Interviewer: The target is bacterial NrdH-redoxin: MYMQIKIYSTPMCPYCHMLKDYLKGKGIQFEDINVATDEAAAEEMVKKSGQMGVPVSIIAKDDSTEEVIVGFDKARLNQILGIN

The starting binder is: SLQNLLNNFAFFITYQMLKFKREVKKRLEELGVKNAEEILKEIDKIFDEFTKEMSKIMKKFVKIEMKLQQ

Structure prediction before any mutation:
């Protein structure tokens, strides 16, 4: 399964830590983008998600589609990533 | 939801800190300050300390949110 996962996060955000811990516990790899040190990444996050909050997960599939998940939404993560 | 509020709050603070550093950098360049990089690194250290303390505070709100779900 070809999925590339980007997570926009900040170190002060508790649901960011919970999301990352959840994915690590499932053995799922992701790119962690710290928006606290990268203003351009913060602006890109807002552009893609339409909202001003972290975390934001961007899941790019091998068919060029992207899923955007706002917040730590375990149910939607499970659905998109095939987690039981 | 409380998660949404905390998520927005964390981002808001982060974005304000980024903007603050950008404005300081701009001002230091306008004034021709020779040790601007050292000053910006000191600001980073202050922001790192603030971030660590705010993370501890925000985790307390997660515990409240978990109790509201019981």
């Amino acid at each position: 399964m070809y999925m590339q996962i980007k997570i926009y996060s900040t170190p002060m955000c508790p649901y960011c830590h919970m999301l990352k811990d959840y994915l690590k516990g499932k053995g799922i790899q992701f790119e962690d983008i710290n928006v606290a040190t990268d203003e351009a990444a913060a602006e890109e996050m807002v552009k893609k998600s339409g909202q001003m909050g972290v975390p934001v997960s961007i899941i790019a599939k091998d068919d060029s589609t992207e899923e955007v998940i706002v917040g730590f939404d375990k149910a939607r993560l499970n659905q998109i990533l095939g987690i039981n | 939801s409380l998660q949404n509020l905390l998520n927005n709050f964390a981002f808001f603070i982060t974005y304000q800190m980024l903007k603050f550093k950008r404005e300081v950098k701009k001002r230091l360049e306008e004034l021709g300050v020779k040790n601007a990089e050292e000053i910006l690194k000191e600001i980073d250290k202050i922001f790192d300390e603030f971030t660590k303390e705010m993370s501890k505070i925000m985790k307390k709100f997660v515990k409240i949110e978990m109790k509201l779900q019981q």

Designer: Every structure and binding effect discussed here is computed, and none is measured.

Interviewer: The first trial changes the binder with Asn8→Thr, Phe11→Asp, Lys59→Tyr and Glu65→Met. Phe11 nestles among target Val35, Ala42, Met45, Val46, Met52, Gly53 and Val54, Glu65 hydrogen-bonds to target Tyr15, and the others only graze the target. Is this likely to hurt the interaction?

Designer: Yes, it likely hurts badly, and no reliable bound arrangement emerges. Putting a charge in that greasy pocket is the probable cause, though no change is tested alone. The starting binder remains the template, the best design so far.

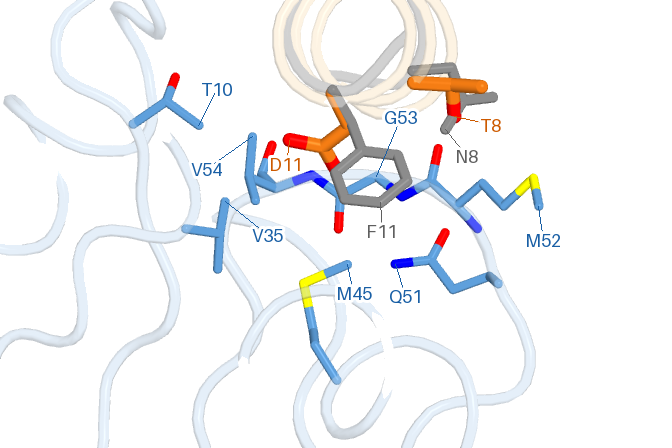
Binder Phe11→Asp and Asn8→Thr are overlaid on the starting pose near target Val35, Met45, Met52 and Val54, with old side chains gray, new ones orange and target residues blue. Throughout, dashed lines are the polar contacts of just the one model drawn; the discussion ignores those that don't recur across predictions.

Interviewer: Next come Tyr15→Glu and Val62→Met. Binder Tyr15 touches target Ala42 and hydrogen-bonds to Glu43, while Val62 rests on target Pro14, Tyr15 and Met18. If built, would this variant beat the template?

Designer: Probably not; it would fall far short, with no convincing complex predicted. The new glutamate may repel target Glu43, and methionine may crowd its site.

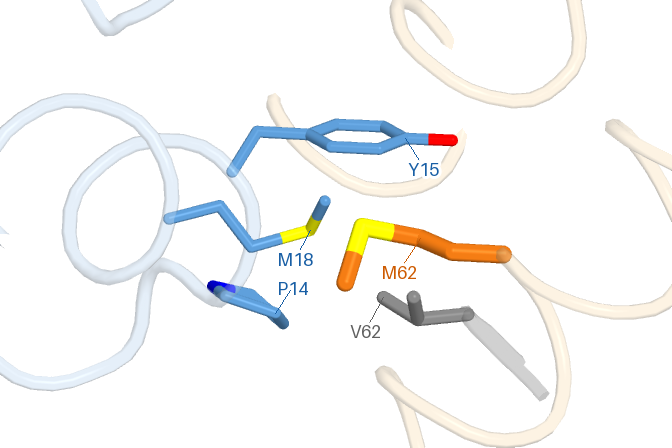
Binder Val62→Met is shown beside target Pro14, Tyr15 and Met18.

Interviewer: Consider Leu6→Ile, Ile13→Val, Met58→Leu and Lys59→Glu. Leu6 grazes target Tyr15, Ile13 and Met58 touch target Met12, and Met58 also covers target Pro14, which Lys59 skims. Do these give better affinity?

Designer: Yes, predicted affinity is better, and this becomes the template. Ile6 settles against target Pro14 and Tyr15, the other changed positions keep their partners, and binder Phe50 and Met54 now reach target Met12. A snugger fit may explain it, but the credit can't be divided.

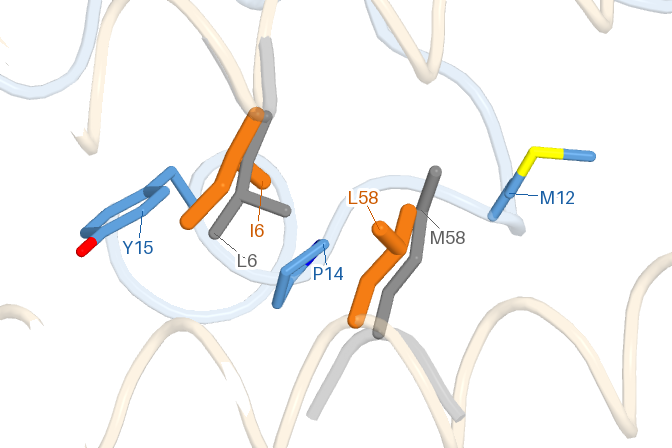
Binder Met58→Leu and Leu6→Ile appear with target Met12, Pro14 and Tyr15.

Interviewer: Does a variant with Asn7→Leu and Leu58→Met outperform that template? Asn7 touches target Tyr15 and Val54, bonding backbone to backbone with the latter, and Leu58 covers target Met12 and Pro14.

Designer: No, it is predicted to underperform greatly. Leu7 adds contact with target Gly53 and Gly71 but loses the backbone hydrogen bond, and Met58 lets go of target Met12. Leucine may push the backbones out of alignment.

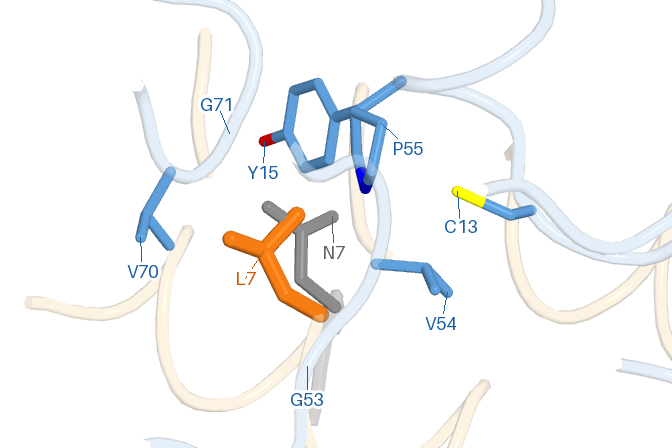
Binder Asn7→Leu is shown among target Tyr15, Gly53, Val54 and Gly71.

Interviewer: Now Gln3→His, Asn4→Asp, Val62→Ala and Glu65→Leu. Gln3 touches target Tyr15 and Phe72 and bonds to the latter's backbone, while Asn4 has no lasting contact. Val62 meets target Pro14 and Tyr15, and Glu65 bonds to that tyrosine. Does this cost any binding?

Designer: Yes, predicted binding drops. His3 hydrogen-bonds to target Tyr15 but abandons Phe72, Ala62 keeps its partners, and Leu65 only brushes the tyrosine. The lost hydrogen bonds may outweigh the new one.

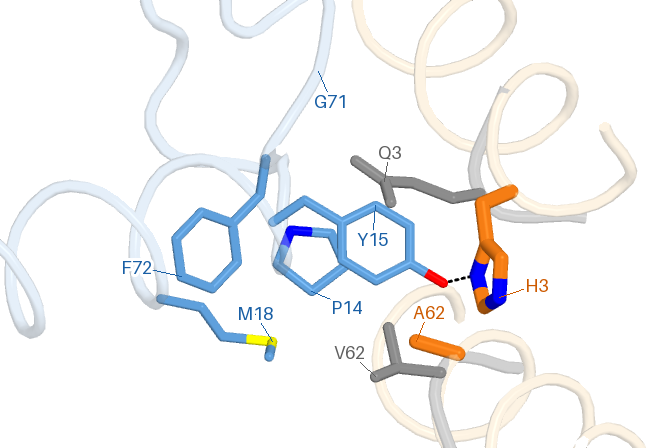
Binder Gln3→His and Val62→Ala appear near target Pro14, Tyr15 and Phe72.

Interviewer: Are Asn4→Val, Asn7→Ala, Tyr15→Asn and Glu65→Leu likely to hurt? Asn4 is free of the target, but binder Asn7, Tyr15 and Glu65 hydrogen-bond to target Val54, Glu43 and Tyr15, respectively.

Designer: Yes, they likely hurt severely, leaving no dependable placement on the target. Disturbing several polar anchors together may be too much.

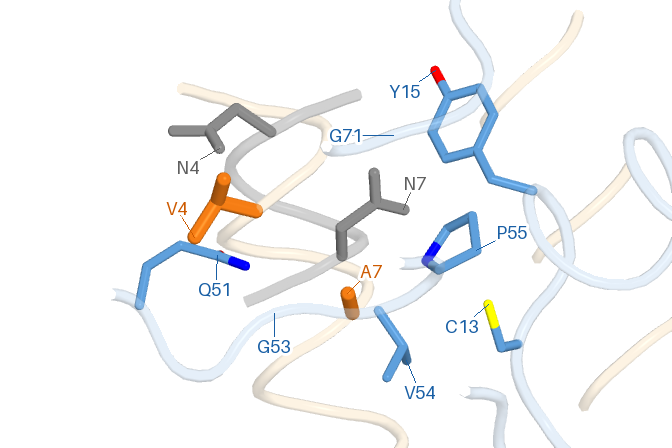
Binder Asn7→Ala and Asn4→Val are shown with target Tyr15, Gly53 and Val54.

Interviewer: Take Asn8→Arg and Thr14→Ser. Asn8 skims target Met52 and Gly53, and Thr14 lies against target Thr10 and Ala36. Is affinity any better?

Designer: Yes, computed affinity improves, and both changes enter the template. Each position keeps its contacts, while binder Tyr15 switches its hydrogen bond from target Glu43 to Glu39. The contacts don't clearly explain the gain.

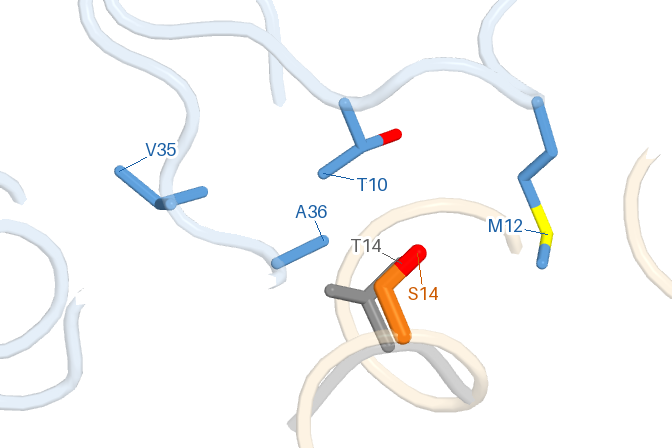
Binder Thr14→Ser appears beside target Thr10, Met12, Val35 and Ala36.

Interviewer: Next are Arg8→Phe, Met17→Leu, Arg27→Leu and Glu65→Asn. Arg8 grazes target Met52 and Gly53, Met17 grazes target Met12, Arg27 has no stable partner, and Glu65 bonds to target Tyr15. Does this variant outperform the template?

Designer: Yes, it outperforms in the predictions and becomes the new template. Phe8 lies against target Met52, Asn65 keeps the tyrosine bond, and neither leucine makes lasting contact. Binder Ala10 gains a backbone hydrogen bond to target Thr10, and binder Tyr15 returns to target Glu43. Aromatic rings pair well with methionine, so Phe8 plausibly contributes, though it isn't isolated.

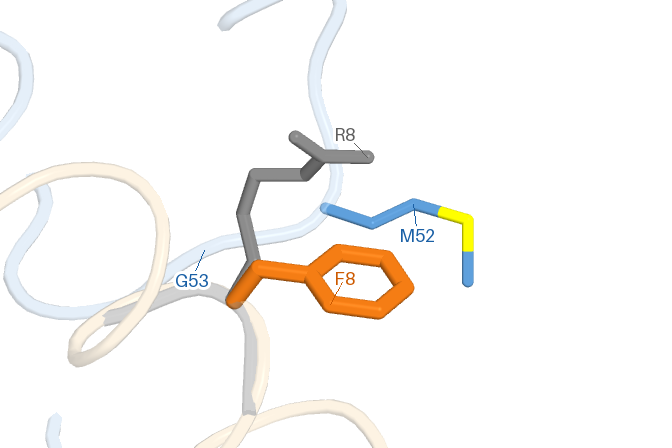
Binder Arg8→Phe is shown next to target Met52 and Gly53.

Interviewer: Ala36→Gly and Ile43→Val alter residues in the binder's second helix that make no regular contact with the target. Would this variant, if made, beat the template?

Designer: Probably not; they'd be about even, so the template stays. Neither new residue engages the target. Binder Tyr15 loses its bond to target Glu43, which suggests that bond isn't essential.

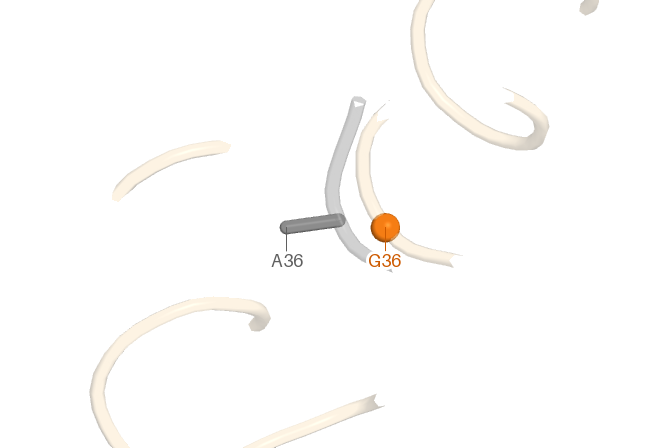
Binder Ala36→Gly is shown with no target residue close enough to draw.

Interviewer: Do Gln3→Glu and Ile6→Phe cost anything? Gln3 sits against target Tyr15 and Phe72, and Ile6 against target Pro14 and Tyr15.

Designer: Yes, a great deal of predicted binding is lost. Glu3 keeps the hydrogen bond to target Phe72's backbone but no longer packs against that residue, and Phe6 loses target Pro14. The charge or the bulkier ring may unseat this end of the helix.

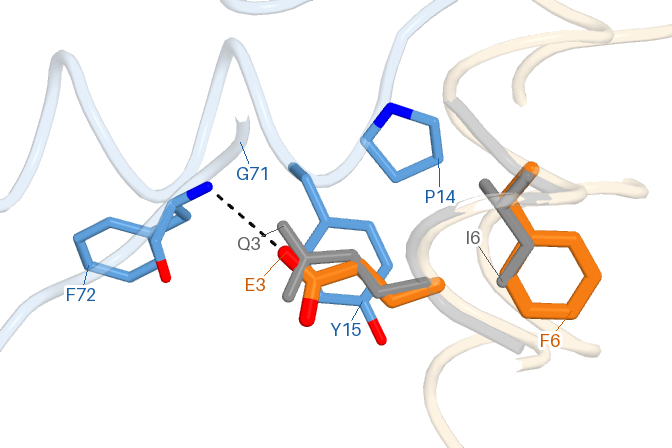
Binder Gln3→Glu and Ile6→Phe appear with target Pro14, Tyr15, Gly71 and Phe72.

Interviewer: Now Phe8→Asn, Ala10→Leu, Phe11→Leu and Leu18→Ile. Phe8 touches target Met52, Ala10 meets target Thr10 and Cys13, Phe11 fills the pocket, and Leu18 lies along target Ala36, Thr37 and Glu39. Is the interaction likely to suffer?

Designer: Yes, it likely suffers greatly, and no trustworthy complex results. Leucine may be too large at position 10 and too small to replace the ring at 11.

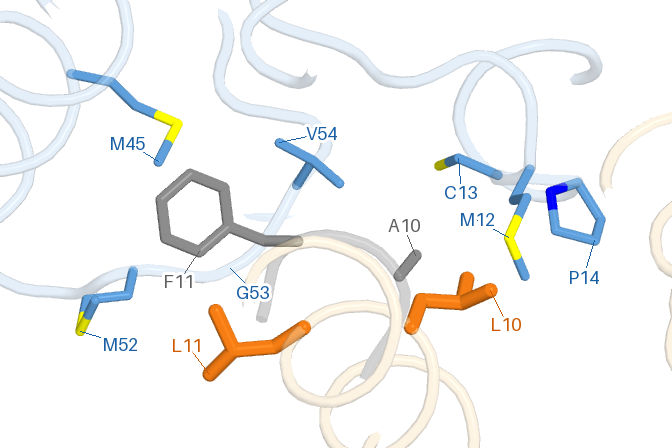
Binder Phe11→Leu and Ala10→Leu are shown among target Cys13, Met45, Met52 and Val54.

Interviewer: Suppose Ile6→Val, Asn7→Lys, Ala10→Glu and Leu58→Phe were built. The old residues together cover the target from Met12 to Tyr15 and bond to its Thr10 and Val54. Would that beat the template?

Designer: Probably not; it would fall far behind, and its placement is uncertain. Longer, charged side chains at binder positions 7 and 10 may not fit where the chains approach so closely.

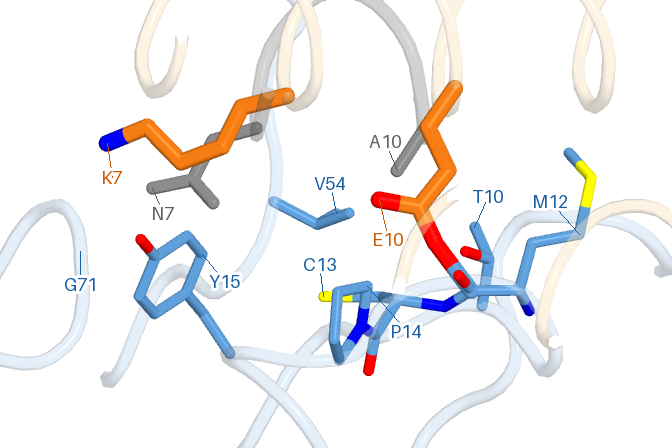
Binder Asn7→Lys and Ala10→Glu appear near target Thr10, Cys13, Tyr15 and Val54.

Interviewer: Do Asn7→Trp and Leu58→Ile improve affinity? Asn7 rests on target Tyr15 and Val54, and Leu58 on target Met12 and Pro14.

Designer: No, expected affinity is much poorer. Trp7 keeps the backbone bond and reaches target Val70 and Gly71, and Ile58 keeps its partners. But binder Gln3 loses target Phe72, and binder Ile6 loses target Pro14. Those packing contacts also vanish in the Asn7→Leu variant, so displaced neighbours may explain both results better than the backbone bond does.

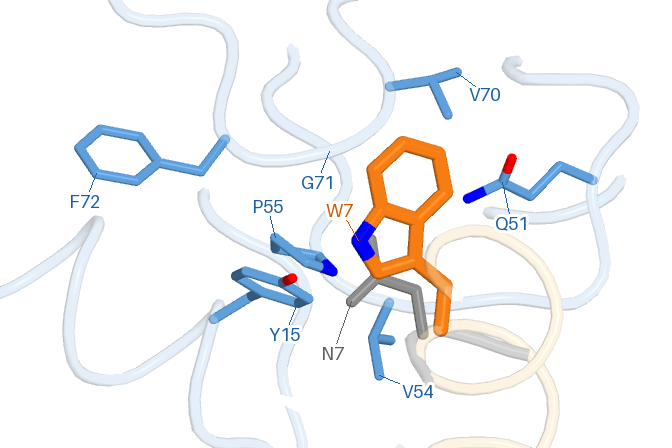
Binder Asn7→Trp is shown with target Tyr15, Val54, Val70, Gly71 and Phe72.

Interviewer: Ala10→Val changes the residue against target Thr10 and Cys13, and Phe11→Tyr changes the ring in the pocket. Does the pair outperform the template?

Designer: No, it underperforms by a wide predicted margin. Val10 touches target Met12 and Cys13 but loses the bond to target Thr10, and Tyr11 loses target Val46. Valine may wedge the chains apart, and the nonpolar pocket may not suit a hydroxyl.

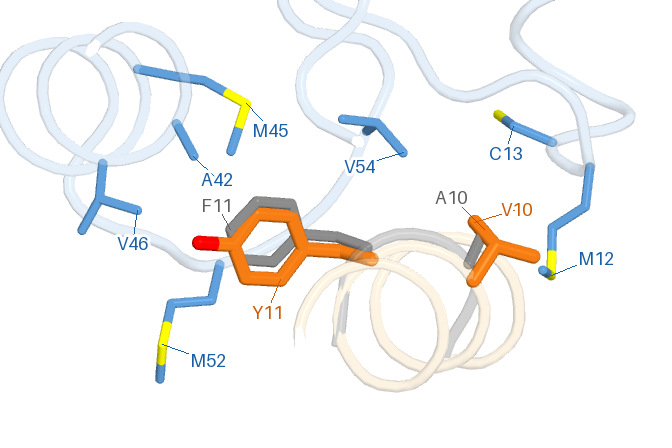
Binder Phe11→Tyr and Ala10→Val appear among target Met12, Cys13, Met45 and Val46.

Interviewer: What about Phe8→Trp, Ala10→Ile, Leu58→Asn and Met66→Trp? Phe8 meets target Met52, Ala10 target Cys13, and Leu58 target Met12 and Pro14, while Met66 has no lasting contact. Is there a cost?

Designer: Yes, modelled binding falls sharply, with no credible bound arrangement. Isoleucine may crowd position 10, and polar asparagine probably covers target Met12 and Pro14 poorly.

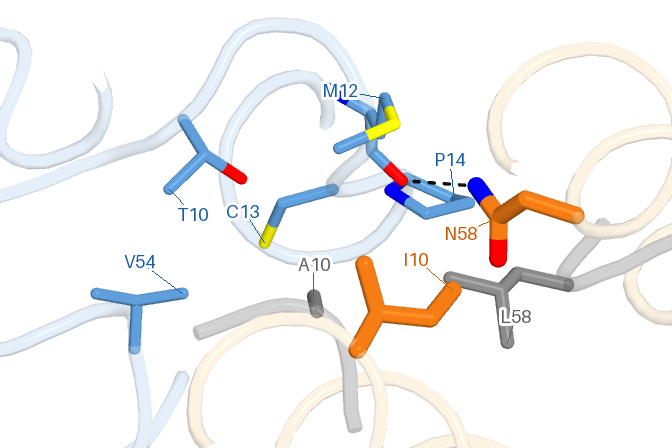
Binder Leu58→Asn and Ala10→Ile are shown beside target Thr10, Met12, Cys13 and Pro14.

Interviewer: Consider Ile6→His, Phe8→Thr, Leu18→Tyr and Val62→Trp. Ile6 and Val62 share target Pro14 and Tyr15, Phe8 touches target Met52, and Leu18 lines target Ala36, Thr37 and Glu39. Are these likely to do harm?

Designer: Yes, the likely harm is large, and the binder can't be placed reliably. Rings may overfill sites suited to aliphatic side chains, though no single change can be blamed.

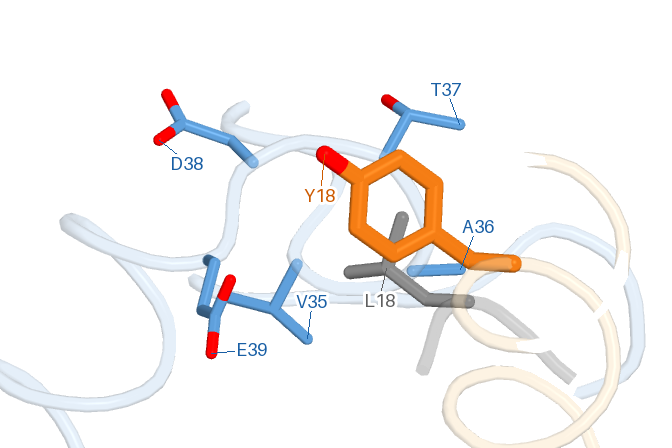
Binder Leu18→Tyr appears alongside the target stretch from Val35 to Glu39.

Interviewer: Take Val33→Ala and Ser55→Gly. Val33, in the binder's loop, has no regular target contact, and Ser55 skims target Pro11 and Met12. If built, would this beat the template?

Designer: Probably not; they'd be roughly level, so the template stands. Ala33 stays clear and Gly55 just brushes target Met12. Binder Ala10 loses its bond to target Thr10 without evident cost, so its small size may matter more than that bond.

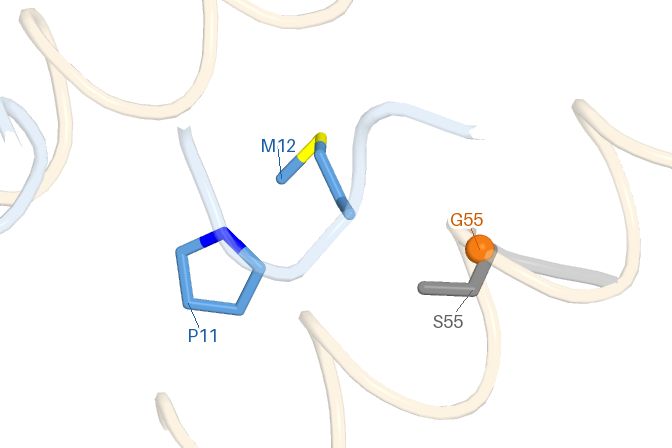
Binder Ser55→Gly is shown near target Pro11 and Met12.

Interviewer: Which design comes out best overall?

Designer: The one combining Leu6→Ile, Asn8→Phe, Ile13→Val, Thr14→Ser, Met17→Leu, Arg27→Leu, Met58→Leu, Lys59→Glu and Glu65→Asn. It is predicted to bind far better than the start, with a confidently modelled interface. Its sequence is: SLQNLINFFAFFVSYQLLKFKREVKKLLEELGVKNAEEILKEIDKIFDEFTKEMSKILEKFVKINMKLQQ

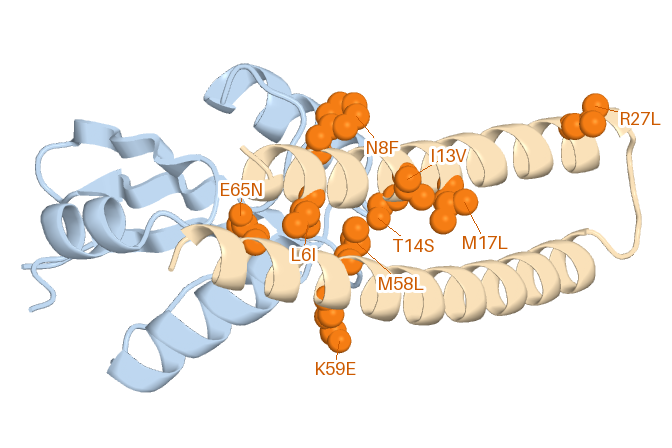
The whole final complex shows the target in pale blue and the binder in pale orange, with side chains that differ from the start as orange spheres.

Interviewer: What does this target want from a binder?

Designer: The predictions favor a first helix anchored by Phe11 in the nonpolar pocket around target Val35, Met45, Val46 and Val54, with Phe8 against target Met52. They favor a tiny Ala10 by target Cys13, a compact Asn7 at target Val54, and a neutral Gln3 at target Phe72.

Over the target's Met12, Pro14 and Tyr15, they favor modest aliphatic side chains, namely binder Ile6, Val13, Leu58 and Val62, with a hydrogen-bonding partner such as Asn65. Binder Ser14 and Leu18 line the target loop around Ala36, while binder Tyr15 and Arg22 face target Glu43 and Glu39, though the arginine is never varied.

They disfavor bulk or charge at binder positions 7 and 10, replacing Phe11, rings at position 6, and an acid at position 15. Each of those comes with other changes, so the individual preferences are inferences.